The starting design was a 124-residue nanobody (VHH) for which modelling found no reliable placement on its target, a DUF3846 domain-containing protein from Streptomyces. All structures and outcomes described here were computed rather than measured, and real binding may differ.

Target sequence: MHALRIDPDATVTDLNLPAPDAHSAIQEHVGSDAVDQAVYHRRAVLLIHGSGLKLGLPQNLAAWALASAWRGMPLYPLAGPIVITGRTTSGDMAALDNDLA

Starting nanobody: EVQLVESGGGLVQPGGSLRLSCAASRFAISIHYMYWVRQAPGKGLEWVSEIELDSGSTKYPDSVKGRFTISRDNAKNTLYLQMNSLRPEDTAVYYCAALDFRNDEGTFVFKFYRGQGTLVTVSS

Computed backbone of the complex, before any changes:
């Protein structure tokens, strides 16, 4: 399952998540058992550390900028490593589409 | 390769004005989402303006809306932030930033660029 990892230092990593265990792999990448989901594009989901702002993790300006561009208006701050996956029309997590703009 | 260089920071009294500049090289500001962000002493990063690539539409958080204006000069490849009615809480290092994302041959491409910053101090 294709996904992206965006780190607070703006490093972007292509991921190939295991289909049956994608949730566990996302928890490892984000660094939390508690992962929040945020939707700002019909075909993408942001997977975010559930306590990242509270714990004072470094802000993720690159992921914030991308999500703000998708939303069409600025978001609240995002913190920590962030994973982006695709999203089906029914709202299920899926492989990230290569044609997102 | 890509460089963003901020300038125009300095010391100014409350109620004063400053104009920040961001000179871009090897990067066309006219076709990218452009931002100003700031970091106050001991605090996290905060965005303060956005200008969109196509429409030139501008956006601001409530903390600066009506006081700050983002603009660009495509001929000089330079982004500006006009800051009016400055307050002590506007004291920060200001960064110019750019977002480049596109579909490149079936691959999602995402790049985020940021300059070195310019210090603005608002003090009575």
């Amino acid at each position: 399952m294709h996904a992206l990892r965006i780190d607070p230092d703006a490093t972007v990593t292509d991921l190939n998540l295991p289909a049956p265990d994608a949730h566990s792999a996302i928890q490892e990448h984000v660094g939390s058992d508690a992962v929040d989901q945020a939707v700002y594009h019909r075909r993408a989901v942001l997977l975010i550390h559930g306590s990242g702002l509270k714990l004072g993790l470094p802000q993720n300006l690159a992921a914030w900028a991308l999500a703000s561009a998708w939303r069409g208006m600025p978001l609240y701050p995002l913190a920590g490593p962030i994973v982006i996956t695709g999203r089906t029309t029914s709202g299920d997590m899926a492989a990230l589409d290569n044609d997102l703009a | 390769e890509v460089q963003l260089v901020e300038s125009g920071g300095g010391l100014v009294q409350p109620g004063g004005s400053l104009r920040l500049s961001c000179a871009a090289s090897r990067f066309a500001i006219s076709i990218h989402y452009m931002y100003w962000v700031r970091q106050a002493p001991g605090k996290g990063l905060e965005w303060v303006s956005e200008i969109e690539l196509d429409s030139g539409s501008t956006k601001y958080p409530d903390s600066v809306k009506g006081r700050f204006t983002i603009s660009r000069d495509n001929a000089k490849n330079t982004l500006y932030l006009q800051m009016n009615s400055l307050r002590p809480e506007d004291t920060a290092v200001y960064y110019c930033a750019a977002l480049d994302f596109r579909n490149d041959e079936g691959t999602f491409v995402f790049k985020f660029y940021r300059g070195q910053g310019t210090l603005v101090t608002v003090s009575s």

Residues are numbered sequentially along each chain, not by an antibody scheme. Every substitution was made in the binder, and each step was built on and compared with the incumbent, the best design up to that point.

Step 1 introduced Y35F/E50T/G106E, one substitution in each CDR, at positions with no assignable contacts. Predicted affinity for the target worsened. The variant had lost a hydroxyl and exchanged one acidic site for another, but it still lacked a dependable pose, so contacts could not explain the decline.

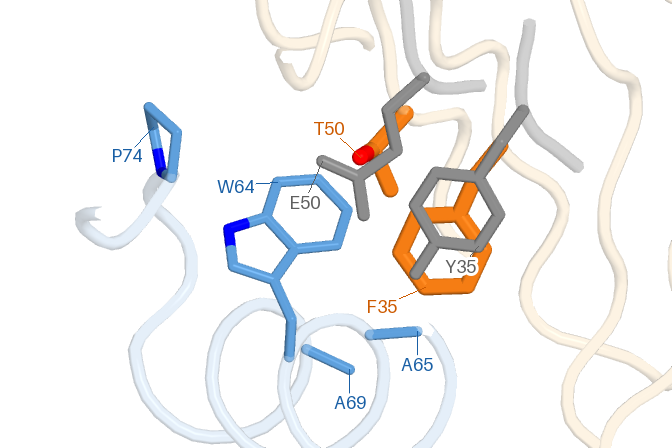
Y35F and E50T near target W64, A65, A69 and P74, with old side chains in gray, new ones in orange and target residues in blue. In every panel, a dashed line is a polar contact in that particular model; the text counts only contacts that most of the models share.

Step 2 made K59I/F112M in CDR2 and CDR3, again with no known partners for the old residues. The pair left the binder's modelled hold on the target looser. No settled placement emerged to show whether losing the charge or the aromatic ring mattered, and the starting design remained the incumbent.

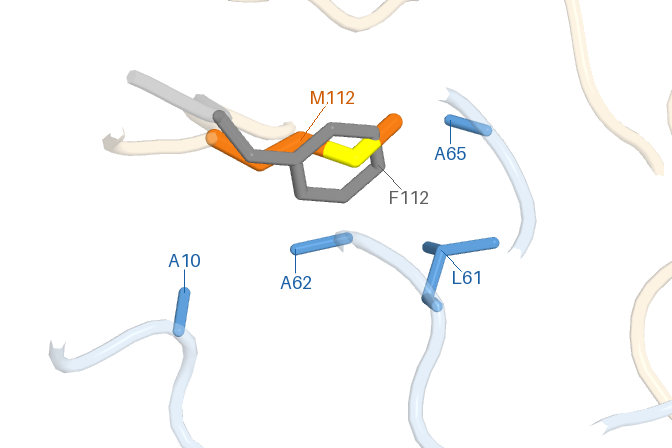
F112M beside target A10, L61, A62 and A65.

Step 3, R102Y, replaced a CDR3 arginine whose contacts were likewise undefined. For predicted binding, it was highly beneficial and was carried forward. The nanobody now adopted a defined pose, although its Y102 only grazed target A101. Exchanging a flexible cation for a neutral ring may have helped CDR3 settle against a largely nonpolar surface, but that marginal contact did not itself explain so large a gain.

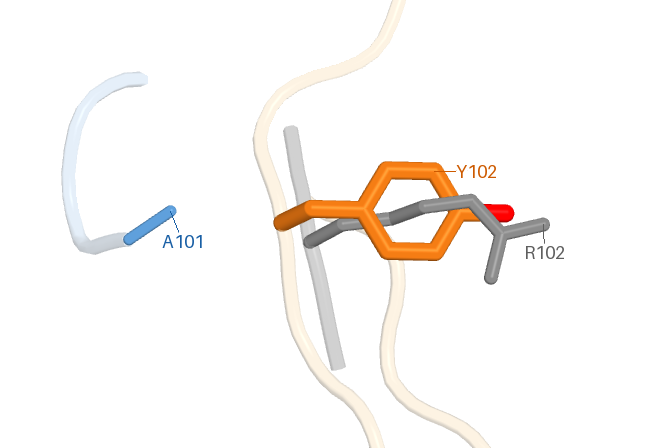
R102Y next to target A101.

Step 4 combined L99M/Y102F/F108Y in CDR3. Binder L99 had rested on helical target residues A65 and L66, Y102 had grazed target A101, and F108 had nestled among target L4, L66, W70, N98 and L100. The resulting complex was predicted to be much looser than the incumbent's, with no reliable pose. An added hydroxyl at binder position 108 could be costly in such nonpolar surroundings, though its effect was not isolated.

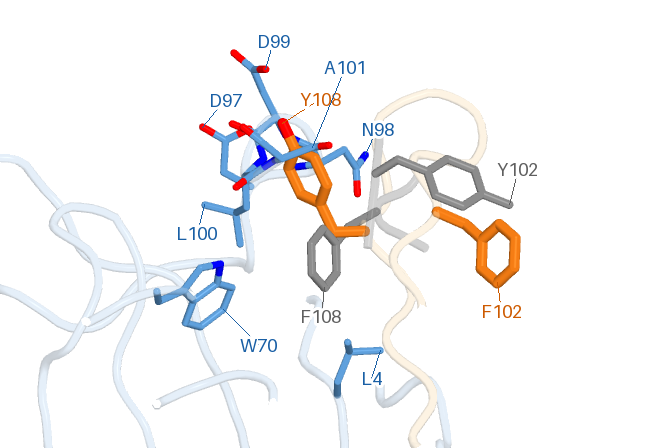
F108Y and Y102F, overlaid on the earlier pose, with target L4, W70, N98, L100 and A101.

Step 5 tested Y33M/Y35P/G106A. In CDR1, Y33 had lain against target A69, while Y35 had contacted target W64 and A65 and hydrogen-bonded to the latter's backbone. The backbone of binder G106 had bonded to target N98. In summary, the prediction was a major setback, and the placement became uncertain. Proline may have distorted the strand at binder position 35 while removing its ring and hydroxyl, but the other substitutions could also have contributed.

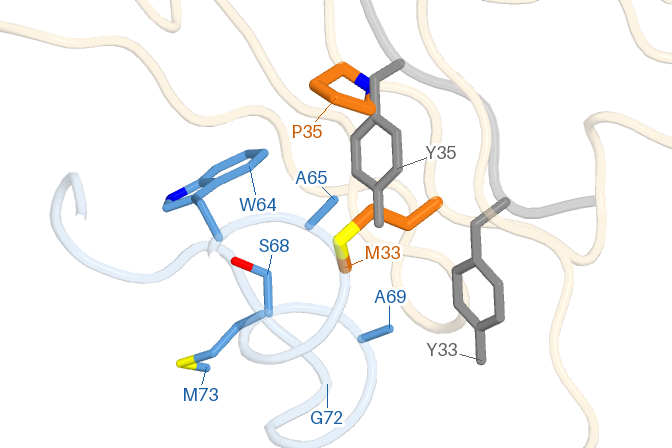
Y33M and Y35P with target W64, A65, S68 and A69.

Step 6 made F108V alone, replacing the ring that lay among target L4, L66, W70, N98 and L100. With this substitution, the target was expected to find the binder a far looser partner. No trustworthy pose remained. Valine is also hydrophobic, so the result suggested that this site needed the size or flat shape of phenylalanine as well as its nonpolar character.

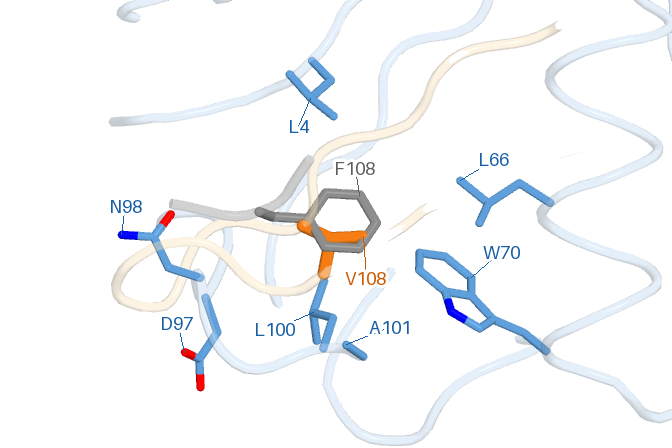
F108V, overlaid on the earlier pose, among target L4, L66, W70, N98 and L100.

Step 7 introduced E52N in CDR2, where the glutamate had brushed target G72. Computed affinity worsened. The asparagine made no persistent contact, perhaps because it was too short to reach that target loop. Elsewhere, binder N103 lost its hydrogen bond to the backbone of target N98, and binder F108 gained a backbone bond to that residue while losing contact with target W70.

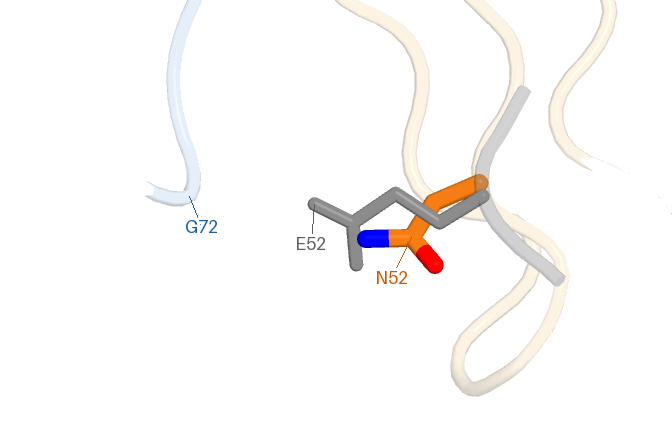
E52N near target G72.

Step 8 comprised E50L/F110W/F112I. Binder E50 had lightly touched target P74, F110 had packed against target I6, V12, A62 and L66, and F112 had covered target L61, A62 and A65. The set left the predicted hold much looser and the pose unresolved. Tryptophan may have been too bulky for the site between the target's strands and helix, and isoleucine may have covered the helix less well than a ring.

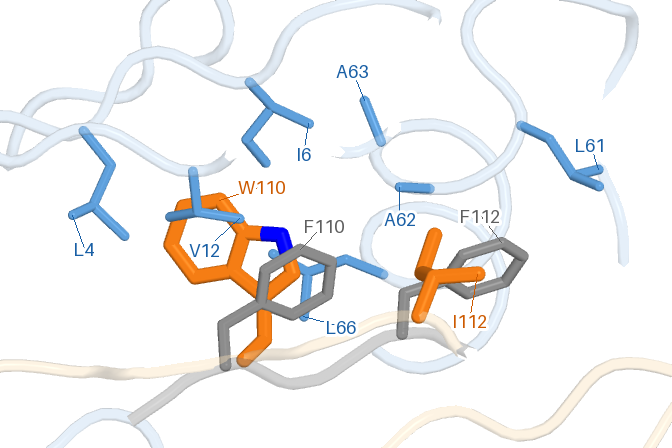
F110W and F112I, overlaid on the earlier pose, with target I6, V12, L61, A62 and L66.

Step 9 made I31K/Y33R/L53P in CDR1 and CDR2. Of the old residues, only Y33 had a steady partner, target A69. For modelled binding, the combination was beneficial, and it became the incumbent. Binder R33 kept that contact, while K31 and P53 made no lasting ones. Framework L45 shifted from target L61 to Q59, and binder K59 lost its contacts with target G72 and P74. These changes did not readily explain the gain, which may have reflected altered loop conformations.

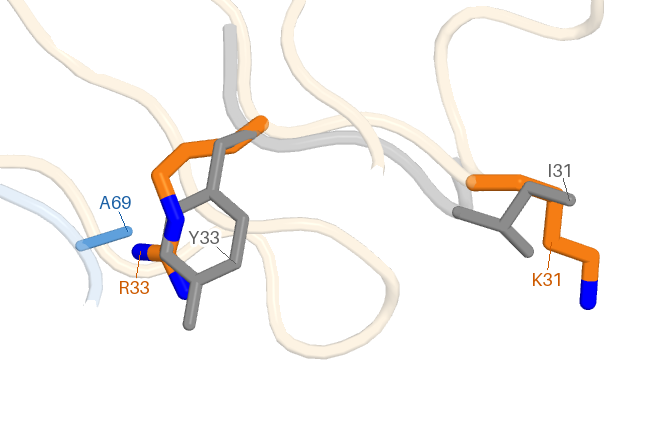
Y33R and I31K with target A69.

Step 10 tested F101L/N103T/F108W. Binder F101 had contacted target L66, A69, W70 and A101, N103 had hydrogen-bonded to the backbone of target N98, and F108 had sat against target L4, L66, W70 and L100. The complex was expected to be far looser than with the incumbent, and the binder could not be placed with confidence. Crowding by tryptophan was one plausible cause, although the other two substitutions could also have weakened contacts.

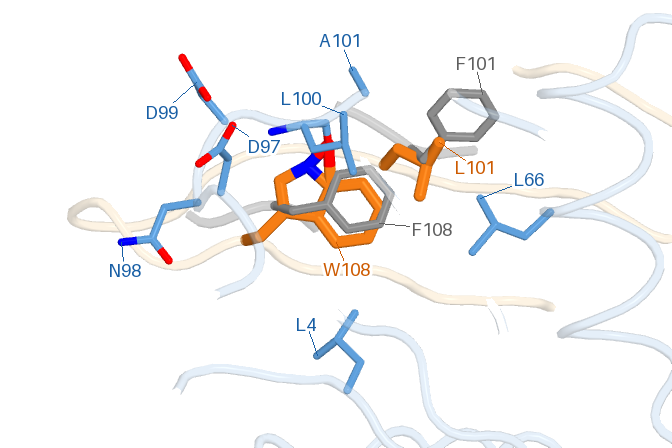
F108W and F101L with target L4, L66, N98, L100 and A101.

Step 11 combined R33Y/F101W/F112L. Binder R33 had leaned on target A69, F101 on target L66, A69, W70 and A101, and F112 on target L61, A62 and A65. The computed result amounted to a large setback, with no dependable pose. Because tyrosine had occupied position 33 in an earlier, well-placed incumbent, a poor fit of one or both CDR3 replacements against the target helix seemed the likelier cause.

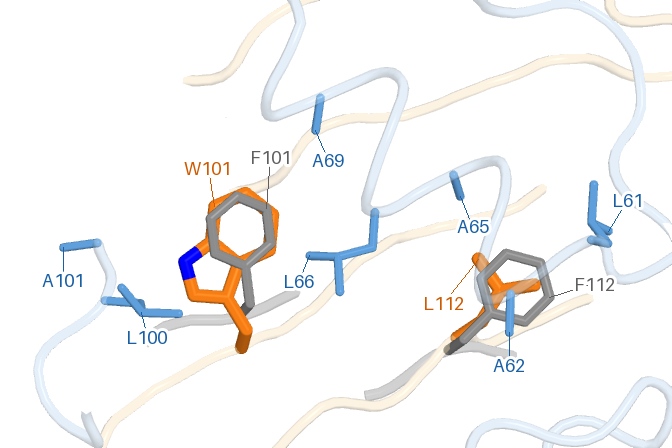
F101W and F112L with target L61, A62, A65, L66 and A69.

Step 12 introduced A28T/N103D/G106D. Binder A28 had no steady partner, N103 had packed against target N98 and bonded to its backbone, and G106 had skimmed the same residue. So modified, the nanobody was predicted to be a much looser partner, and its pose was lost. The new carboxylates may have been repelled by target D97 and D99, or the loop may have needed glycine's flexibility.

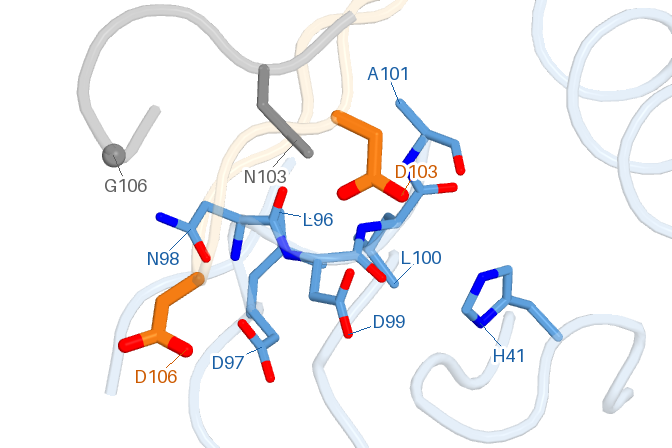
N103D and G106D, overlaid on the earlier pose, near target H41, D97, N98 and D99.

Step 13 made H32A/F101I. Binder H32 had made no lasting contact, whereas F101 had touched target L66, A69, W70 and A101. Predicted affinity improved, and both substitutions were retained. Binder A32 also lacked a steady partner, and I101 packed only against target L66. Binder F108 gained a backbone-to-backbone hydrogen bond with target N98 and left target L4, while binder N103 lost its bond to target N98. The smaller isoleucine may have let CDR3 reseat, but its contribution could not be separated from that of H32A.

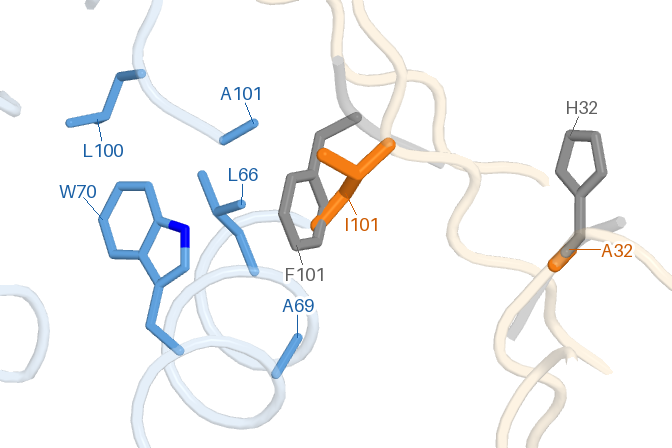
F101I and H32A with target L66, A69, W70, L100 and A101.

Step 14 comprised T107R/F110W/F112N. Binder T107 had just reached target N98, F110 had lain among target I6, V12, A62 and L66, and F112 had rested on target L61, A62 and A65. These substitutions left the computed hold far looser, without a reliable placement. As in step 8, both phenylalanines had been replaced together, and here a polar amide on a nonpolar helix face could have added to any crowding by tryptophan.

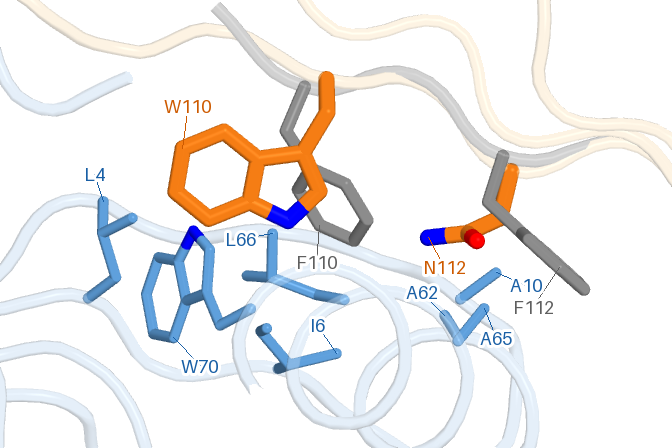
F110W and F112N, overlaid on the earlier pose, with target I6, A10, A62, A65 and L66.

Step 15 tested R33T/I101Y/G106I. Binder R33 had contacted target A69, I101 had met target L66, and G106 had brushed target N98 and D99. For predicted binding, the set was strongly detrimental. Binder Y101 packed against target L66 and W70 and hydrogen-bonded to the latter, but T33 had no steady contact and I106 only grazed target N98. Binder F108 regained target L4 while losing target L66 and the backbone bond to N98. The new hydrogen bond apparently did not offset these losses.

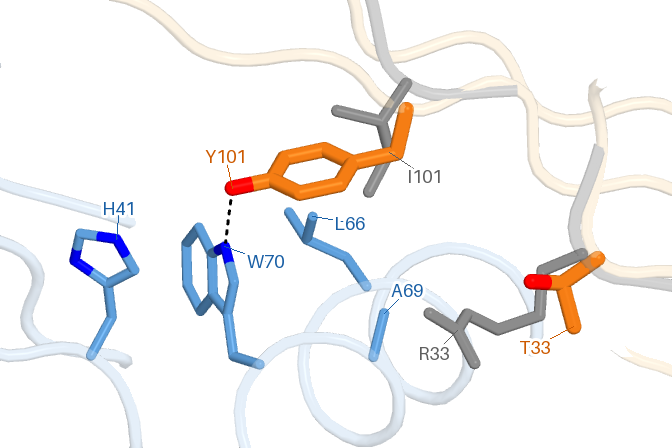
I101Y and R33T with target H41, L66, A69 and W70.

Step 16 combined R33Y/E52K/D54E. Binder R33 had rested on target A69, and neither acidic CDR2 residue had a persistent partner. The complex was predicted to be tighter than the incumbent's, and the variant took its place. Binder Y33 kept the contact, E54 made no steady one, and K52 hydrogen-bonded to the backbone of target G72. Binder E50 and K59 gained packing against target P74, and F108 against target W70, while F110 lost target A62. Lysine plausibly reached a carbonyl that asparagine in step 7 could not, although E52K was not tested alone.

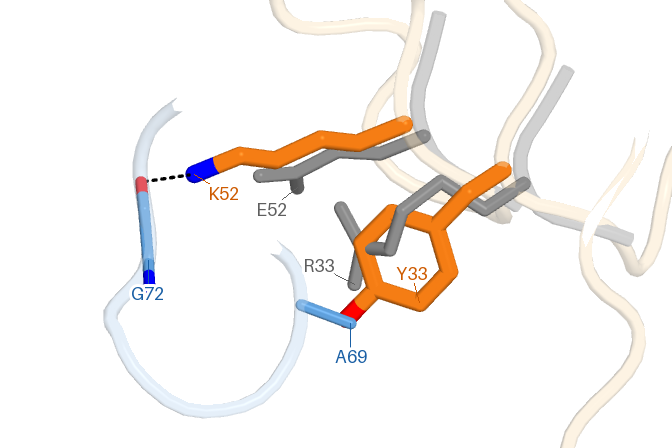
R33Y and E52K with target A69 and G72.

Step 17 introduced K52Y/L99F/F112I. Binder K52 had bonded to the backbone of target G72, L99 had touched target A65, and F112 had covered target L61, A62 and A65. Overall, the modelled outcome was a severe setback, leaving no settled pose. Removal of the lysine's hydrogen bond and reshaping of both side chains over target A65 were each possible causes.

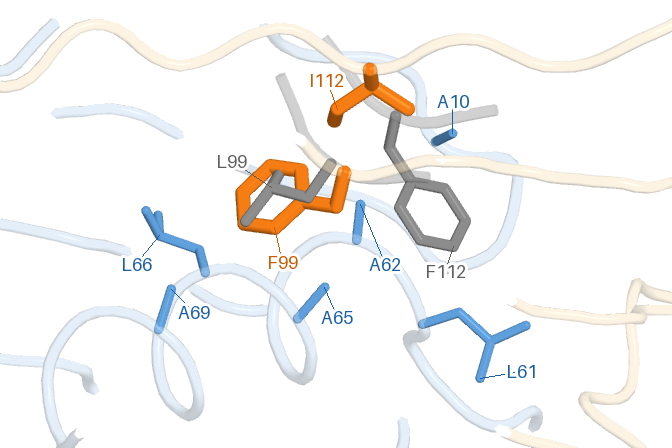
L99F and F112I with target L61, A62, A65, L66 and A69.

The best design overall came from step 16. It carried I31K/H32A/E52K/L53P/D54E/F101I/R102Y, with position 33 back to its original tyrosine. It ranked far above the start in predicted binding and had a confidently modelled interface.

Final nanobody: EVQLVESGGGLVQPGGSLRLSCAASRFAISKAYMYWVRQAPGKGLEWVSEIKPESGSTKYPDSVKGRFTISRDNAKNTLYLQMNSLRPEDTAVYYCAALDIYNDEGTFVFKFYRGQGTLVTVSS

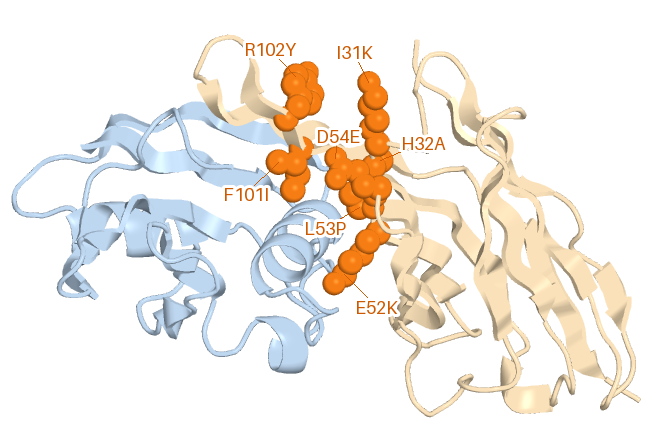
The whole final complex, with the target in pale blue, the binder in pale orange and side chains that differ from the start as orange spheres.

The predictions favored a binder that covered the target's nonpolar helix, from L61 to W70, and the adjoining strands and loops with closely fitted hydrophobic side chains. In CDR3, F108 met target W70, D99 and L100 and paired with the backbone of target N98, F110 bridged target I6, V12 and L66, and F112 covered target L61, A62 and A65. Phenylalanine was preferred at all three, although only position 108 was tested alone. Aliphatic binder residues L99 and I101 suited target A65 and L66, respectively, and tyrosine was strongly favored over arginine at binder position 102 despite making little contact.

Around this core, binder Y33 lay on target A69, Y35 and framework W47 on target W64, and framework V37 and L45 on target L61 and Q59, respectively. The target loop from G72 to P74 accommodated long polar side chains, with binder K52 donating a hydrogen bond and E50 and K59 providing packing. The predictions disfavored valine at binder position 108 and asparagine at 52. On the weaker evidence of combined substitutions, they also argued against other replacements of the three phenylalanines, proline at 35, tyrosine or tryptophan at 101, loss of glycine at 106, and added negative charge near target D97 and D99.